# Side-chain chemistry of a minibinder against an invasion associated locus B protein

A sheet that exposes aromatic rings alongside charged side chains poses a chemical problem: a binder must cover the nonpolar surface without leaving polar groups stripped of water and unpaired. The target here, an invasion associated locus B family protein from Pseudovibrio sp. POLY-S9, presents such a site to a 78-residue minibinder. All structures and binding outcomes below are computed rather than measured.

Target sequence: MHSFFQHNFCYITRAKSLIALLLFCTSASAQENPSDTLKSQSDWQILCDSPNQAVQTRQNCRMSQTLVDQEQARSLLVARVFAGKQPSLLIQTPLQVFVKAGVVVQVDKGKRYAFAYEFCNTEGCFAGIPLPASLLNSFKRGKTAVFRIQDTQGNQAGFDISLKGFTKTYKELMQKQ

Starting binder: MLIELPSGIKLTFSEFLRFLVVLMSYRHERREIRRRARRSSRAAAERAIRAAQQEYREEIADSPAALRAFEQFLAEEQ

The binder lays its first helix across target strands bearing F82, L90, F119 and F126, with target R62, R80 and E118 nearby. Its second helix approaches the loop carrying target K85. Each candidate alters the current lead, initially the starting binder.

## 1. H28L, Y56Q, D62N

With H28L, Y56Q and D62N, predicted association deteriorates sharply. In the lead, binder H28 rests against target P130, binder Y56 grazes target Q86, and binder D62 hydrogen-bonds to target N60. The candidate cannot be placed reliably, leaving the cause unresolved.

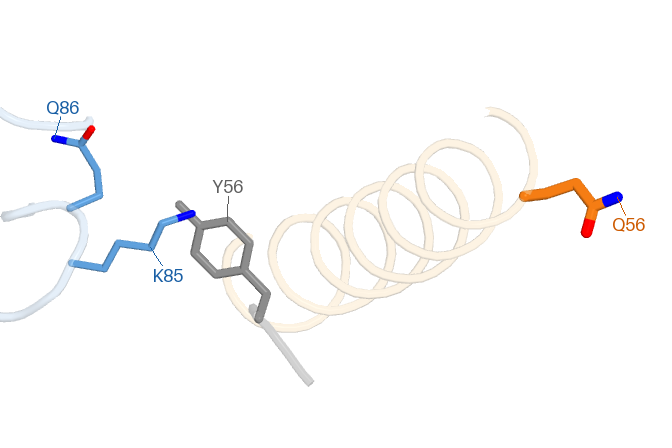
Y56Q near target K85 and Q86, overlaid on the earlier pose, with the old side chain gray, the new orange and target residues blue. These views use one predicted model apiece and draw its polar contacts as dashes; the text follows the consensus of the predictions, so the two can differ.

## 2. L17F, L20Y, M24I, R27H

Carrying L17F, L20Y, M24I and R27H, the binder is expected to bind far worse. No dependable pose emerges. Both original leucines touch target L90 and F126, where aromatic replacements may crowd the interface, and histidine is unlikely to preserve the salt bridge to target E118.

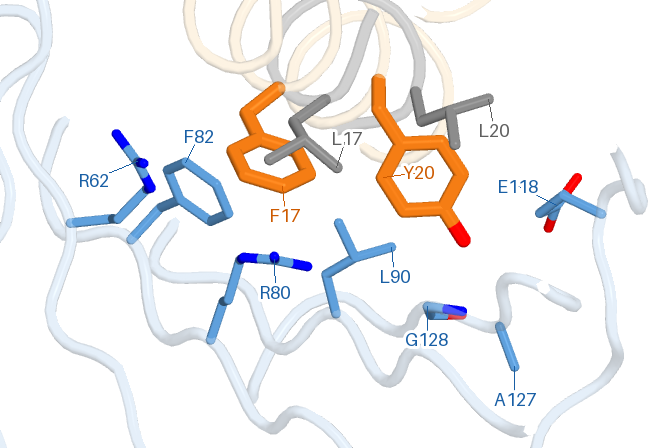
L17F and L20Y among target R62, R80, F82, L90 and E118.

## 3. F16L, L20N, R27Q, I60Q

Predicted affinity for F16L, L20N, R27Q and I60Q falls far below the current lead's. The pose is again uncertain. Asparagine would put a polar amide against target L90, F119 and F126, while Q27 lacks the charge that paired with target E118; either could be costly.

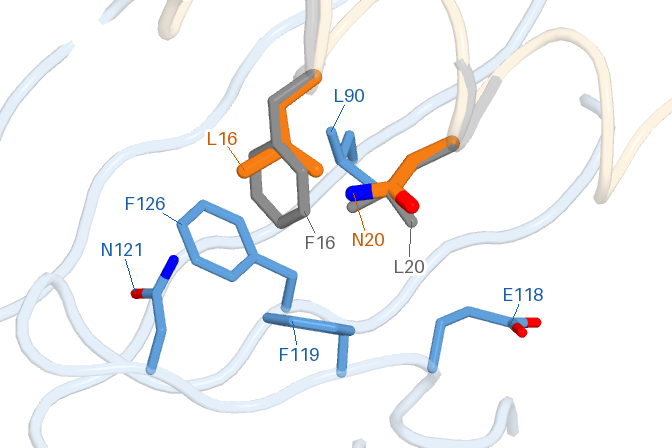
L20N and F16L overlaid on the earlier pose, near target L90, F119 and F126.

## 4. V21A, M24V, I60L

The combination V21A, M24V and I60L tends to improve modelled binding. Alanine still touches target F82, while valine adds target S88 and P130 to methionine's contacts with G128 and I129. Binder L60 makes no lasting contact, and binder S25 switches its hydrogen bond from target S88 to the Q86 backbone. Smaller side chains may let the helix seat better. All three substitutions enter the lead.

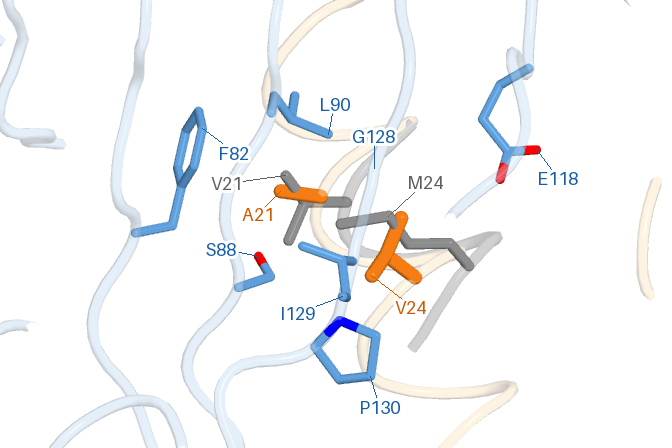
M24V and V21A beside target F82, S88, G128, I129 and P130.

## 5. L17Y, R27Q, E55A

For this binder, L17Y, R27Q and E55A greatly hinder predicted binding. Tyrosine hydrogen-bonds to target R80 and reaches F82, but the other substitutions remove salt bridges to target E118 and K85. Those losses may outweigh the new contacts.

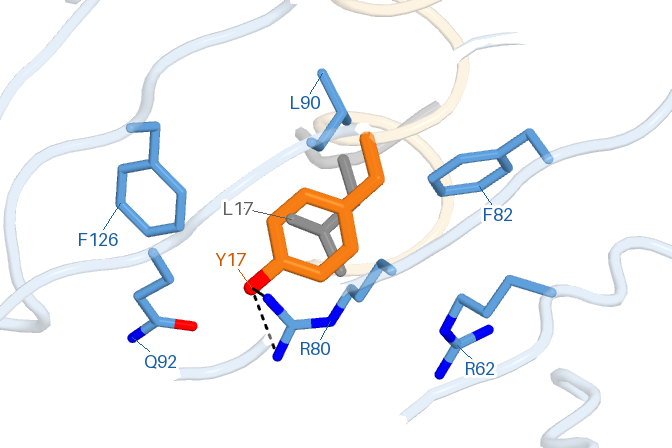
L17Y among target R62, R80, F82, L90 and F126.

## 6. F13S, E55D

With F13S and E55D, predicted association improves. Serine gives up phenylalanine's contacts with target R80, E123 and F126, while aspartate keeps the salt bridge to target K85. Binder R18 also ceases to sit near the like-charged target R58. Relieved repulsion might contribute, but the contacts offer no firm explanation. Both substitutions are carried forward.

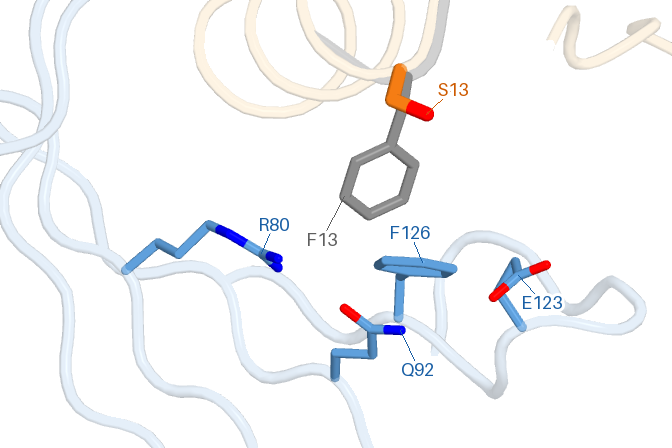
F13S near target R80, E123 and F126.

## 7. F16H, L17T, A21N, V24L

Bearing F16H, L17T, A21N and V24L, the binder is predicted to bind much worse. The pose shifts: binder L24 meets target E118 instead of the S88 and G128–P130 patch, H16 leaves target F119, and T17 leaves target L90 and F126. New hydrogen bonds to target N121 and S88 apparently cannot compensate.

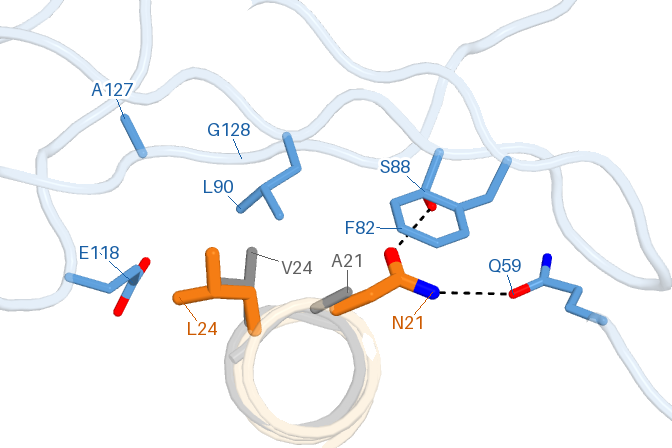
V24L and A21N near target F82, S88 and E118, with the old binder overlaid on the new pose.

## 8. I3T, F16L, L17Q, A61S

Computed affinity with I3T, F16L, L17Q and A61S rises above the current lead's. Binder T3 keeps its contact with target F119 and adds a hydrogen bond to N121; leucine preserves phenylalanine's contacts with target F119 and F126. Glutamine hydrogen-bonds to target R62 and R80 while still touching L90, plausibly suiting this mixed surface better than leucine. Binder S61 remains off the interface, and S13 gains a hydrogen bond to target E123. All four join the lead, their individual effects unseparated.

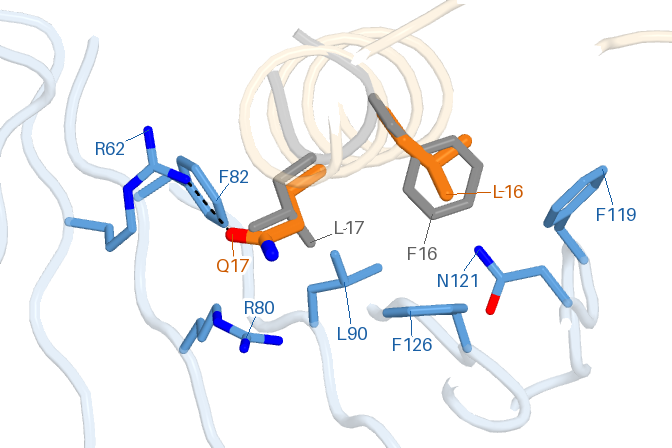
L17Q and F16L with target R62, R80, L90, F119 and F126.

## 9. L16M, A21L

The pair L16M and A21L worsens modelled binding considerably. Methionine loses target F126, and leucine gains no partner beyond target F82. Binder S13 and S14 lose hydrogen bonds to target E123 and R62, suggesting that the helix sits less well.

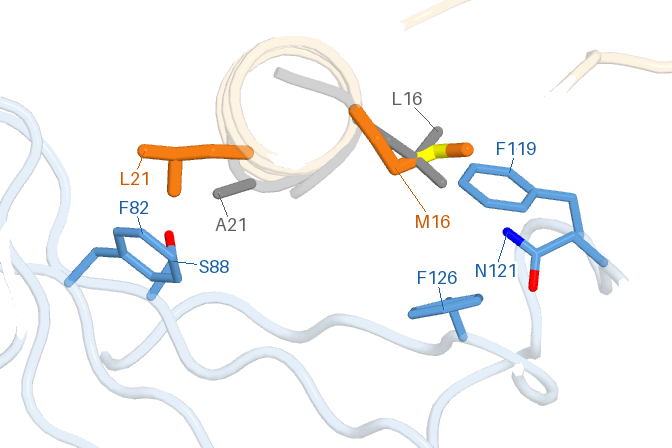
L16M and A21L near target F82, F119 and F126.

## 10. L5F, A21N

Together, L5F and A21N strongly hinder predicted binding. Phenylalanine meets target F119 as leucine did. Asparagine adds a hydrogen bond to target S88, but binder V24 loses contact with that serine. Crowding is possible at either substituted position; the contacts do not settle it.

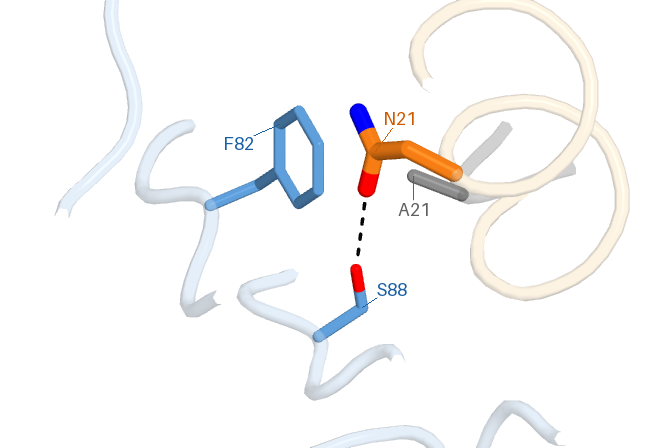
A21N beside target F82 and S88.

## 11. L20I, E29H, D62Y

With L20I, E29H and D62Y, predicted association holds about level. Isoleucine retains target L90, F119 and F126, and tyrosine keeps the hydrogen bond to target N60. Histidine forfeits a salt bridge to target K85, although binder D55 remains there. Two hydrogen bonds to target R62 also disappear, perhaps offset by added packing. The lead is unchanged.

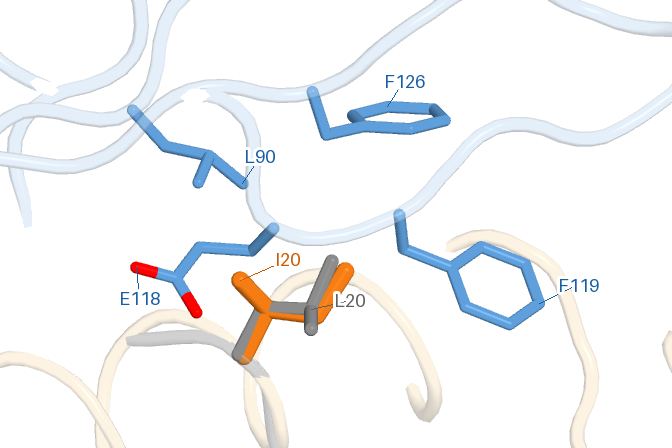
L20I against target L90, E118, F119 and F126.

## 12. L5N, E29N, D55P, Y56N

Given L5N, E29N, D55P and Y56N, the binder is expected to bind far worse. Its placement is unreliable. Both acidic partners of target K85 are gone, a polar amide replaces the leucine against target F119, and proline may disrupt the second helix.

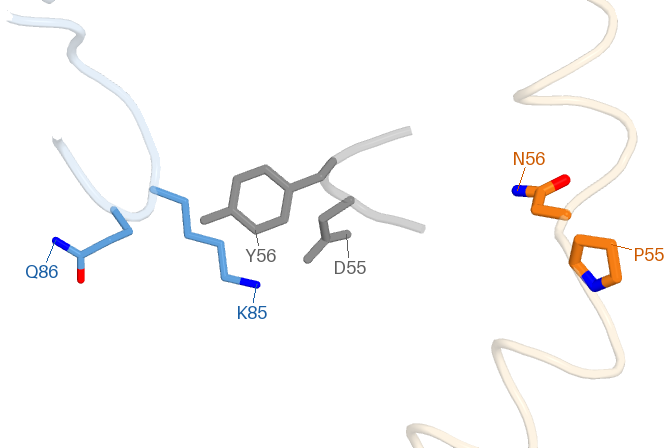
D55P and Y56N overlaid on the earlier pose, near target K85 and Q86.

## 13. A21R, E29D, S61Y

Predicted affinity with A21R, E29D and S61Y declines steeply. Arginine hydrogen-bonds to target S88 and the A83 and Q86 backbones, yet binder V24 loses S88. The shorter D29 no longer bridges to target K85, and binder Y61 finds no stable partner. Since candidate 11 tolerates losing that bridge, bulk at position 21 is the likelier suspect.

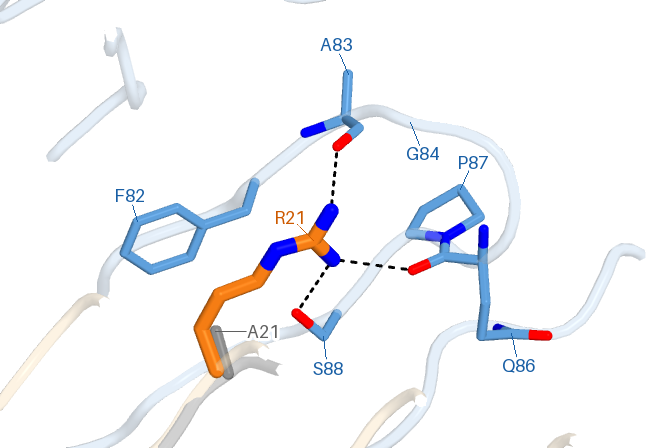
A21R beside target F82, A83, Q86 and S88.

## 14. L16V, L20V, A21R, R27Q

The set L16V, L20V, A21R and R27Q greatly weakens modelled binding. Both valines keep their aromatic partners, and arginine bonds to the target A83 backbone, but the pose shifts and binder T3 leaves target F119 and N121. Glutamine reduces the target E118 salt bridge to a hydrogen bond. Crowding and lost charge may both contribute.

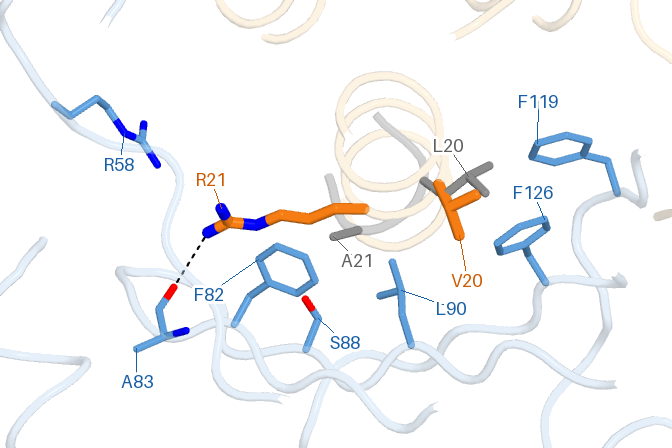
L20V and A21R near target F82, A83, L90, F119 and F126.

## 15. S14A, L16V

For this lead, S14A and L16V hinder predicted binding. Alanine lacks the hydroxyl that bonded to target D49 and R62, and valine here reaches target F119 but not F126. Either loss could matter.

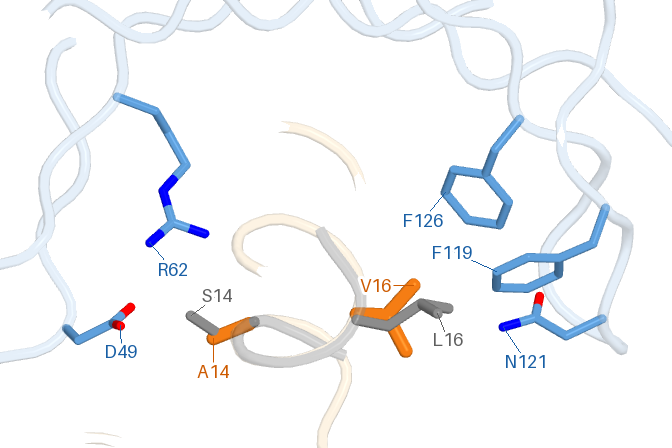
L16V and S14A near target D49, R62, F119 and F126.

## 16. T3N, L16I

With T3N and L16I, predicted association deteriorates. Asparagine keeps the hydrogen bond to target N121 but, lacking threonine's methyl group, loses F119. Isoleucine loses target F126. Thinner coverage of the two rings is a plausible cause.

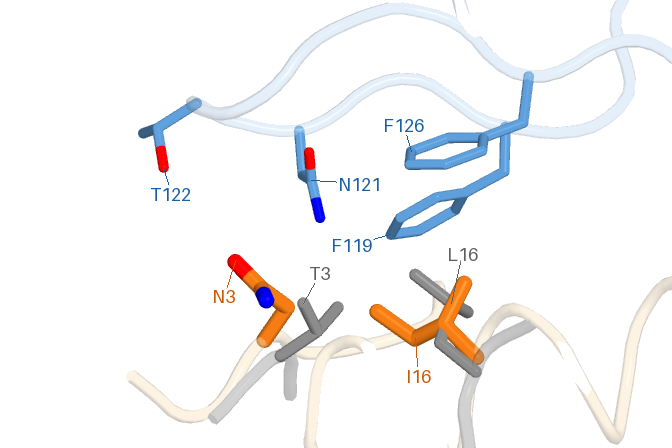
T3N and L16I near target F119, N121 and F126.

## 17. Q17S, V24N, S25L

Carrying Q17S, V24N and S25L, the binder is predicted to bind much worse. In a shifted pose, serine leaves target R62 and R80 for F82 and S88, while leucine exchanges the hydrogen bond to target Q86 for contact with P130. Asparagine bonds to the target G128 backbone, apparently insufficient compensation.

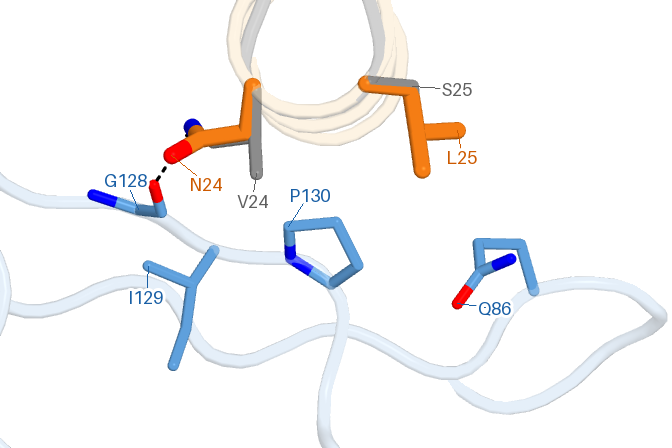
V24N and S25L near target Q86, G128, I129 and P130, with the old binder overlaid on the new pose.

## What the target asks of a binder

The best design is candidate 8, which also carries the substitutions of candidates 4 and 6. It has a confidently modelled interface and is predicted to bind far better than the starting binder.

Final binder: MLTELPSGIKLTSSELQRFLAVLVSYRHERREIRRRARRSSRAAAERAIRAAQQDYREELSDSPAALRAFEQFLAEEQ

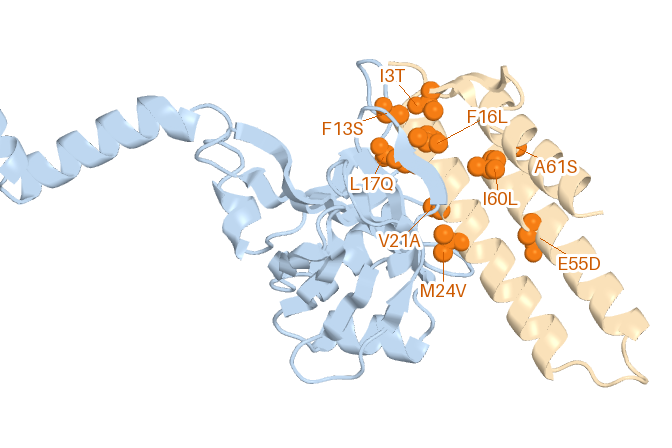
The final complex, with the target pale blue, the binder pale orange and side chains differing from the start as orange spheres.

Because substitutions arrive in groups, preferences at single positions remain inferences. The predictions favor aliphatic coverage of target F119, F126 and L90 by binder L5, L16 and L20, with isoleucine apparently tolerated at 20. They favor compact side chains further along the helix: alanine at 21 against target F82, and valine at 24 against target G128–P130.

Around this core, the favored polar groups are binder T3 at target N121, S14 at target D49 and R62, Q17 at both target R62 and R80, and S25 at the target Q86 backbone. Binder R27 supplies a positive charge for target E118, and D55 a negative one for target K85.

The predictions argue against large side chains at binder position 21, aromatic or polar replacements at 20, and loss of arginine at 27. Extra hydrogen bonds appear to offer little when they unsettle the helix's seat on the sheet.